Scientist: The target is a bacterial isochorismatase, with this sequence: MKEALIIIDLQNDYFEGGKFPLWNTDVVFENIQKAIKKAAQKDIPIIFIEHIVPKEAGGLAPFFNEGTQGAKIHGNLLELAPNAKIIRKAFADSFYETKLDKVLTELRIDKILICGMMTQNCVTHTAISKQAEKYKVSIIPECCTTVDEMIHNIALNALSIRVDFETL

The starting design is an 80-residue minibinder: GAKLLSDAQAREQLAEVFGRFFPNHRLEPRSGRIEYAANATDPDRYAIKLILKAMIEYFLRQGLITQAQHDEFIREVDAQ

A model of the two together, with the target as the first chain:
């Protein structure tokens, strides 16, 4: 079974100093770095999903506005995965109106490992997408976060009856 | 342990928590109706309802609402 690691919305606005800082981001960032290194060692393809609000929307979104520092992928993640694909989205579901399904199909992926932000939002919407149904879907909970621990755990509980969970 | 909430109190707290989950949507506290962002698709609405039902179950597990309140609130979500 050929796997891909999908890293959703690891962008500066969700981190300290950004426009919408989340809970537990230091721990999750370290865990995602470990996941990237593990995937690279196993030749598992890595795909970053960037949430971008296009300039045509007027630049007034609360965060992730196109061309801002806040919209850039955080830290050294791109250096850790220099061959990773980067796919832009404008909606919560990473498959919706993106190249994600095409890229996964070209790579002959059978299983997707989902991590990133926010647990109840883009992570959930992607994991339960109709377009995700042809893949085996796993979430790495240690590599996910959101606005607080309560919201994170409620989202994971909702997902637990629909998708598999994997440890880091 | 938590003290049981009246229906009105539970609805106000669910609406507050919902707003923290989904800054772009709103749960109307009196009716329990979800007010979606203009660009929400049908799959978006399904995922949002899934999470709202998980919030209602969380309130039950924390002892904040009764099984009867839980079942009523679930029926309201399912009717939307």

How does it sit?

Colleague: It presents two helices and the loop between them. From the first helix, Arg20 forms a salt bridge with target Asp148, and Phe21 lies against target Gln120, Ile151 and Ile154. The second helix runs from the target's His125 and Ile128 across to its Met150. Structures and effects on binding alike are computed, judged from a model's view of the interface rather than measured.

Scientist: With that as the reference, what does valine in place of the binder's Tyr58 do?

Colleague: The predicted effect is negative. Tyr58, on the second helix, covers target Met150 and Ile154, and with valine the binder has no reliable placement. Valine may be too short to span that hydrophobic patch.

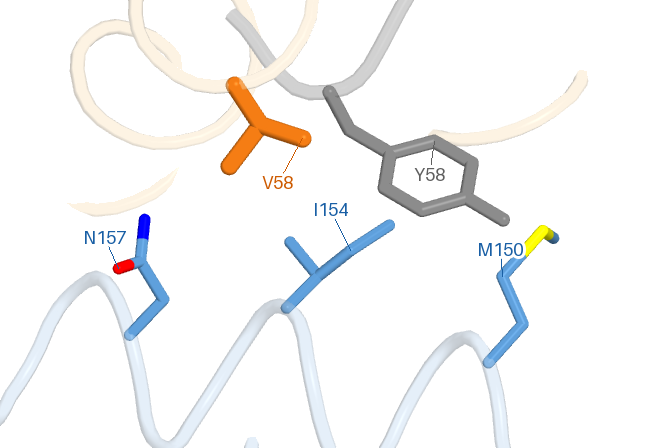
Valine in place of Tyr58 near target Met150, Ile154 and Asn157, with the old side chain gray, the new one orange and target residues blue. Throughout, dashed lines are the polar contacts of just the one model drawn; some don't hold up in repeat predictions, and the text doesn't count them.

Scientist: And phenylalanine in place of Asp44?

Colleague: That also has a negative predicted effect. Asp44, early in the second helix, rests against target His125. The variant's position is uncertain, but a bulky ring plausibly suits this polar spot poorly.

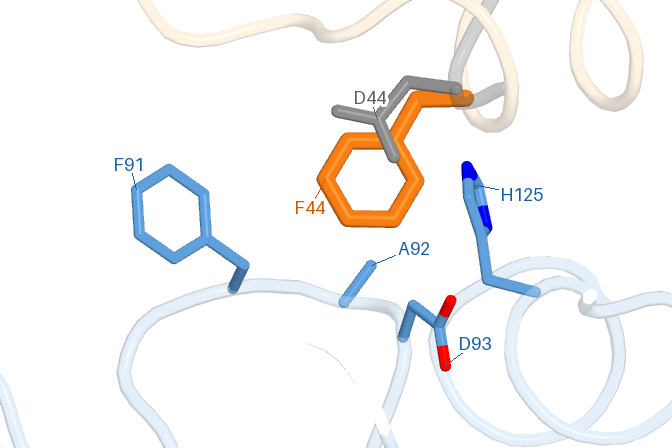
Phenylalanine in place of Asp44, overlaid on the earlier pose, near target Asp93 and His125.

Scientist: What about serine in place of Ala54, with isoleucine in place of Tyr58?

Colleague: Together they are negative in the prediction, with no dependable pose. In the reference, Ala54 meets target Ala158, a helical turn from Tyr58. Added polarity or the missing ring could be responsible.

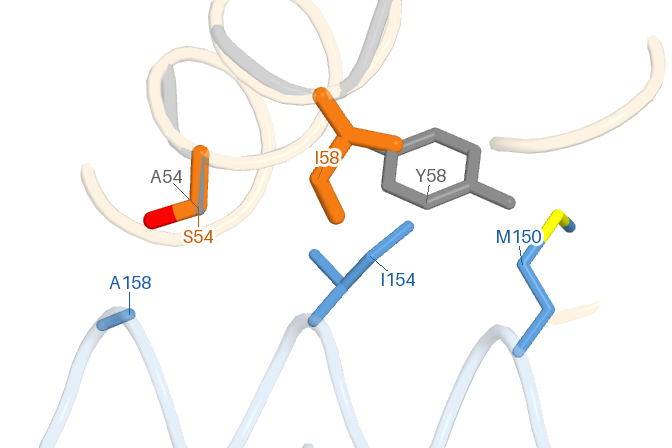
Serine in place of Ala54 and isoleucine in place of Tyr58, overlaid on the earlier pose, near target Met150, Ile154 and Ala158.

Scientist: Histidine in place of Pro43?

Colleague: The predicted effect is strongly positive, and this variant becomes the reference. Proline, at the start of the second helix, makes no consistent contact. Histidine reaches target Asp93, His125 and Ile128 and hydrogen-bonds to the His125 backbone. Its polar ring apparently outweighs two losses: binder Tyr46's hydrogen bond to target Arg162, and binder Ala54's contact with target Ala158.

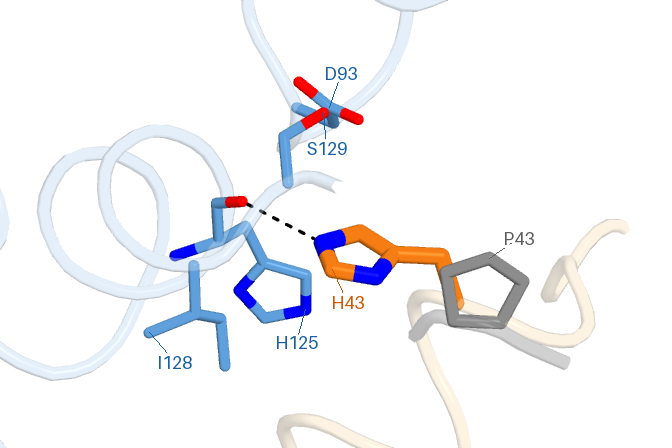
Histidine in place of Pro43, near target Asp93, His125 and Ile128.

Scientist: How about leucine in place of Phe21, plus leucine in place of Ile48?

Colleague: The pair has a large negative predicted effect. Leu21 keeps the backbone hydrogen bond to target Gln120 but loses target Ile154, and binder Ile51 comes away from Gln120. Position 48 only grazes target His125 either way. Neither edit can be blamed alone.

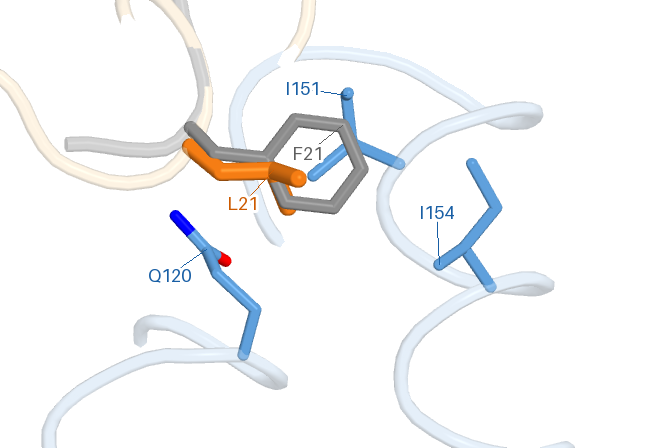
Leucine in place of Phe21, near target Gln120, Ile151 and Ile154.

Scientist: Valine in place of Asp44?

Colleague: The prediction is strongly negative. Aspartate lies against target His125, whereas valine leaves the binding arrangement unresolved. As with phenylalanine, losing a polar side chain may be the cost.

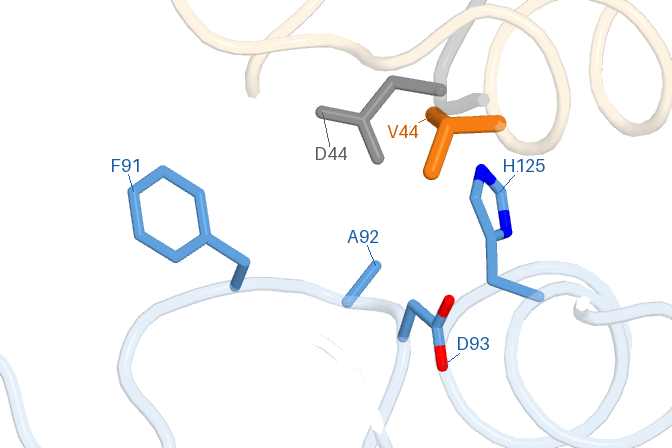
Valine in place of Asp44, near target Asp93 and His125.

Scientist: What does aspartate in place of Ala47 do?

Colleague: Its predicted effect is negative, and large. Ala47 sits on the second helix against target His125, and the variant cannot be placed with confidence. There is probably little room there for a larger, charged group that needs water around it.

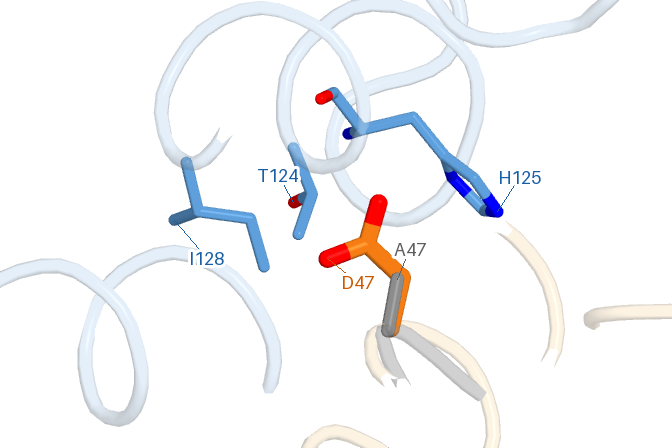
Aspartate in place of Ala47, overlaid on the earlier pose, near target Thr124, His125 and Ile128.

Scientist: Glutamine in place of Met55, together with isoleucine in place of Arg61?

Colleague: Again the predicted effect is strongly negative. On the reference's second helix, Met55 presses on target Ile154 and Arg61 just brushes target Asn157. The variant has no trustworthy pose. A polar amide may suit Ile154 poorly, though the two edits are not separated.

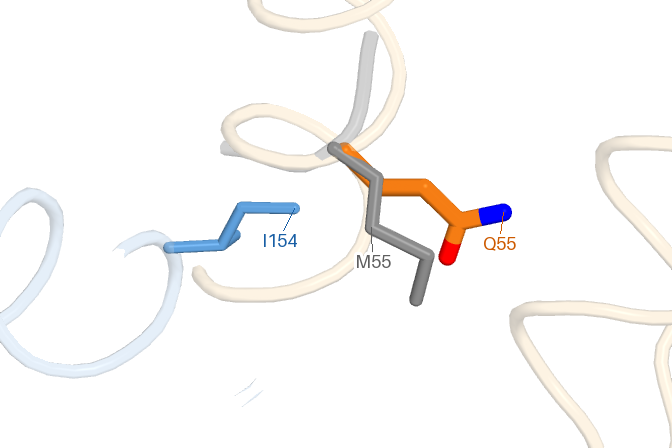
Glutamine in place of Met55, beside target Ile154.

Scientist: And glutamate in place of both His43 and Arg61?

Colleague: That comes out strongly negative in the prediction. Glu43 gives up histidine's contacts, touches target Lys130 and brings its charge close to target Asp93, which suggests repulsion. Glu61, like arginine, hardly meets target Asn157, so position 43 is the likelier cause, though unproven.

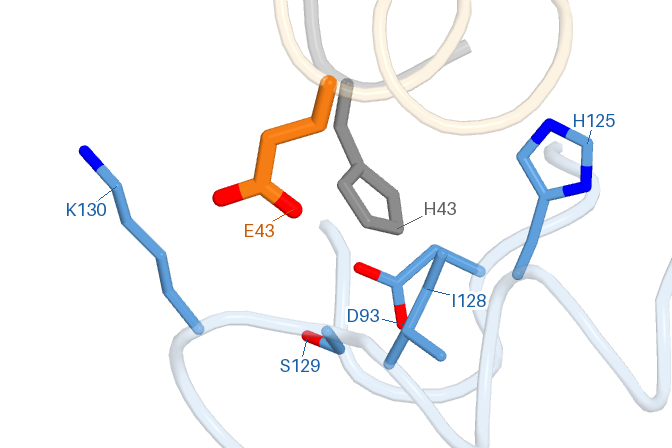
Glutamate in place of His43, near target Asp93, His125 and Lys130.

Scientist: What about phenylalanine in place of Thr41, with valine in place of Leu50?

Colleague: The predicted effect is positive, and both edits enter the reference. In the loop, Thr41 touches target Phe91 and Tyr96; Phe41 reaches target His51, Phe91, Ala92 and Asn121, with a backbone-to-backbone hydrogen bond to Ala92. On the second helix, Val50 keeps target Arg162 and adds Ile128. Binder His43 loses target Asp93 and His125, so the new packing seems to compensate, through either edit or both.

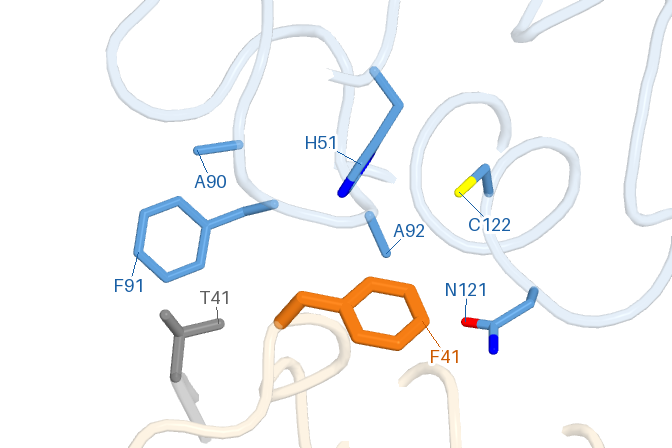
Phenylalanine in place of Thr41, with the old binder overlaid on the new pose, near target His51, Phe91, Ala92 and Asn121.

Scientist: Alanine in place of Phe21?

Colleague: This edit is positive in the prediction and is carried forward. Alanine loses target Ile154 but keeps Ile151 and the backbone hydrogen bond to Gln120. Binder Val17 gains target Met150 and Ile151, and binder Pro23 gains target Phe20, although binder Phe41 loses target His51 and Ala92. Perhaps a side chain smaller than phenylalanine or leucine lets the first helix settle closer.

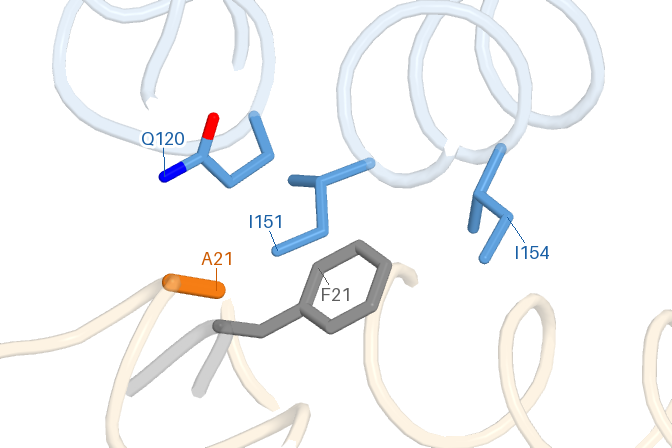
Alanine in place of Phe21, near target Gln120, Ile151 and Ile154.

Scientist: How do asparagine in place of Phe22 and valine in place of Ala54 fare?

Colleague: Their joint predicted effect is strongly negative. Phe22, in the loop, lies on target Gln120 and Asn121, while asparagine finds no lasting partner. Val54 engages target Ile154, Asn157 and Ala158 more than alanine does, yet binder Ile48 and Val50 lose target His125 and Ile128, respectively. The loop may lose its hold, or valine may wedge the helix away.

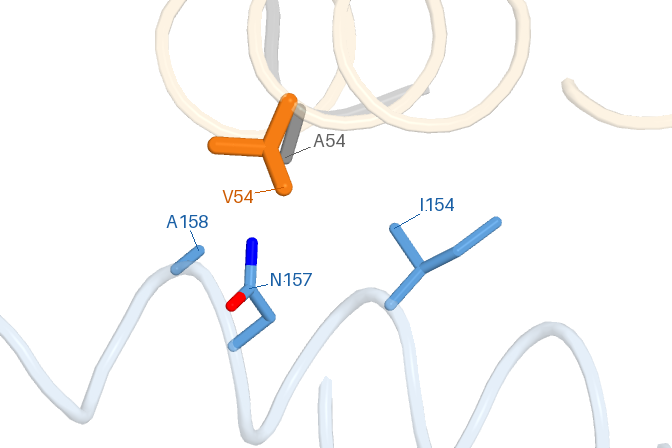
Valine in place of Ala54, near target Ile154, Asn157 and Ala158.

Scientist: Tyrosine in place of Pro23, along with tryptophan in place of Arg61?

Colleague: The predicted effect is about neutral, so the reference stays. Loop residue Pro23 touches target Phe20, Phe63 and Met118, while tyrosine touches target Pro62 and Phe63, possibly an even trade. Trp61 only skims target Asn157, as arginine does.

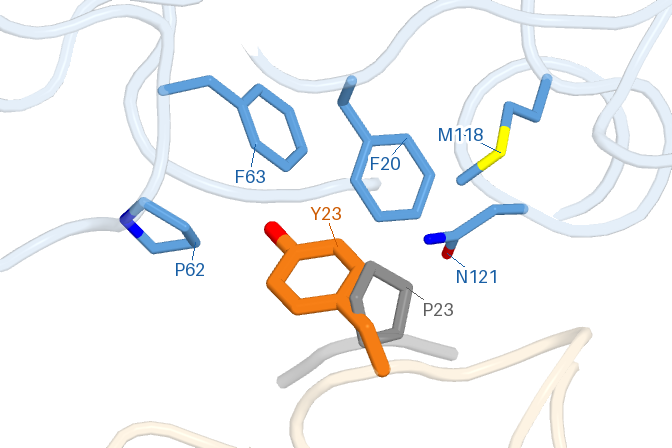
Tyrosine in place of Pro23, near target Phe20, Pro62, Phe63 and Met118.

Scientist: Tryptophan in place of Val50?

Colleague: It is roughly neutral in the prediction and is not kept. Tryptophan adds target Thr124, Ala158 and Leu159 to valine's Ile128 and Arg162, and binder Phe41 regains target His51 and Ala92. But binder Pro23 and Ala47 lose contacts, which may cancel the gains.

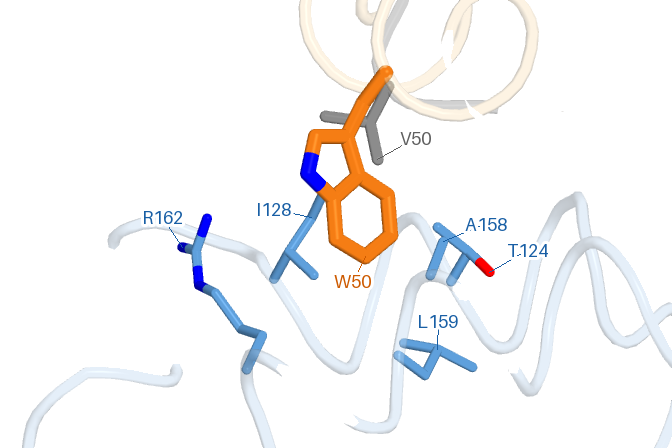
Tryptophan in place of Val50, near target Thr124, Ile128, Ala158, Leu159 and Arg162.

Scientist: What about glutamine in place of Pro23?

Colleague: Here the predicted effect is negative. Glutamine retains target Phe20 but loses Phe63 and Met118. That hydrophobic patch seems to prefer a ring, as in proline or tyrosine, to a flexible polar chain.

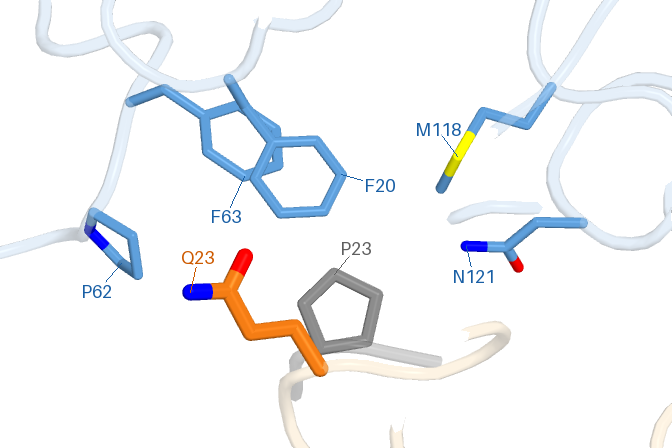
Glutamine in place of Pro23, near target Phe20, Phe63 and Met118.

Scientist: Isoleucine in place of Val50?

Colleague: The prediction is essentially unchanged, and valine stays. Isoleucine keeps target Arg162 and loses Ile128, while binder Asp44 comes near the like charge of target Asp93. The contacts don't explain why this costs so little.

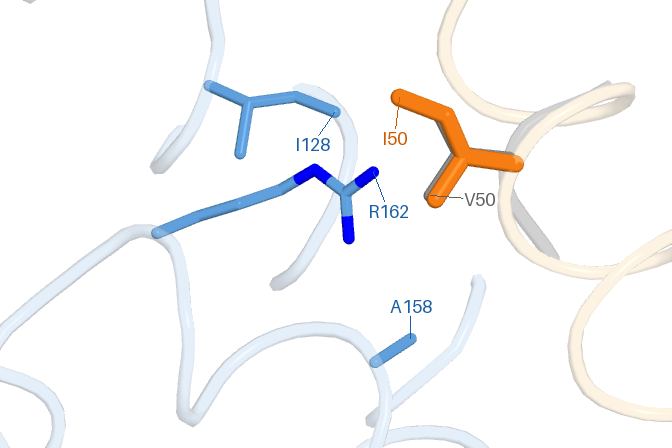
Isoleucine in place of Val50, near target Ile128, Ala158 and Arg162.

Scientist: And glutamate in place of Asp44?

Colleague: Its predicted effect is about neutral, leaving the reference as it is. Aspartate now makes only glancing contact with target His125; Glu44 rests on it and adds a backbone hydrogen bond, while binder Pro23 loses target Phe63 and Met118. Unlike phenylalanine and valine, glutamate preserves the acid group, which may be why it is tolerated.

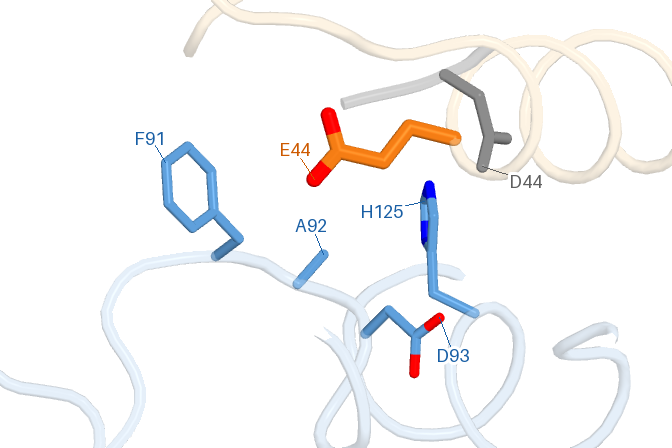
Glutamate in place of Asp44, near target Asp93 and His125.

Scientist: Lysine in place of Phe22, with threonine in place of Phe41?

Colleague: The pair has a positive predicted effect and becomes the reference. Where Phe22 offers only packing, Lys22 hydrogen-bonds to the target's Gln120 backbone, Asn121 and His125. Thr41 keeps target Phe91 and recovers Tyr96, and binder His43 regains its bond to the target's His125 backbone. Lysine's long reach and amino group plausibly suit this polar site, but the credit cannot be divided.

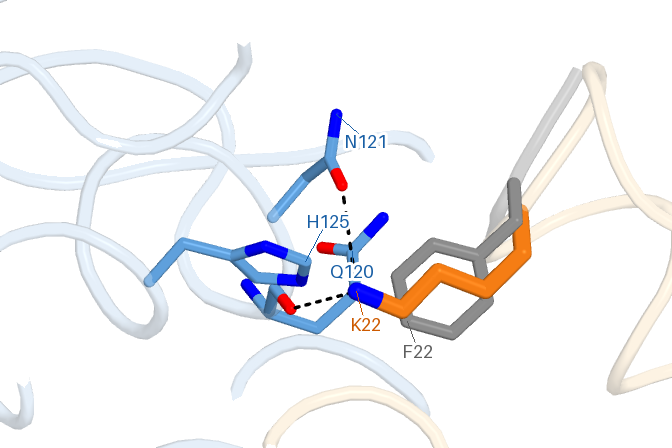
Lysine in place of Phe22, near target Gln120, Asn121 and His125.

Scientist: Which design is best overall?

Colleague: That variant, with Ala21, Lys22, His43 and Val50 as its differences from the start. Their combined predicted effect is strongly positive, and the interface is modelled with confidence. Its sequence is: GAKLLSDAQAREQLAEVFGRAKPNHRLEPRSGRIEYAANATDHDRYAIKVILKAMIEYFLRQGLITQAQHDEFIREVDAQ

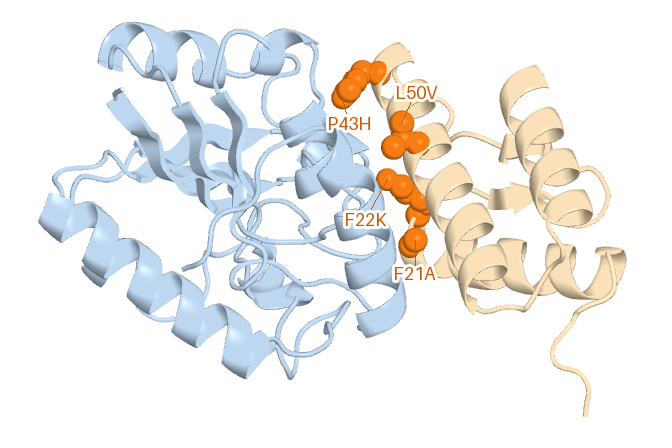
The final complex, with the target pale blue, the binder pale orange and side chains that differ from the start as orange spheres.

Scientist: So what does this target want from a binder?

Colleague: The predictions favor hydrogen bonding around the target's Gln120, Asn121 and His125. On the binder, that means histidine at 43, an acidic residue at 44, and lysine at 22, at least alongside threonine at 41. They favor alanine at 21 and 47, and a ring at 23 for the patch around target Phe63. Binder Val17, Met55 and Tyr58 cover the target's hydrophobic Met150, Ile151 and Ile154, while binder Arg20 pairs with target Asp148. Position 50 accepts several hydrophobic side chains, with no net gain from bulk.

They disfavor hydrophobic residues at 44, aspartate at 47, glutamine at 23, a short branched residue at 58 and, less certainly, a negative charge at 43 beside target Asp93.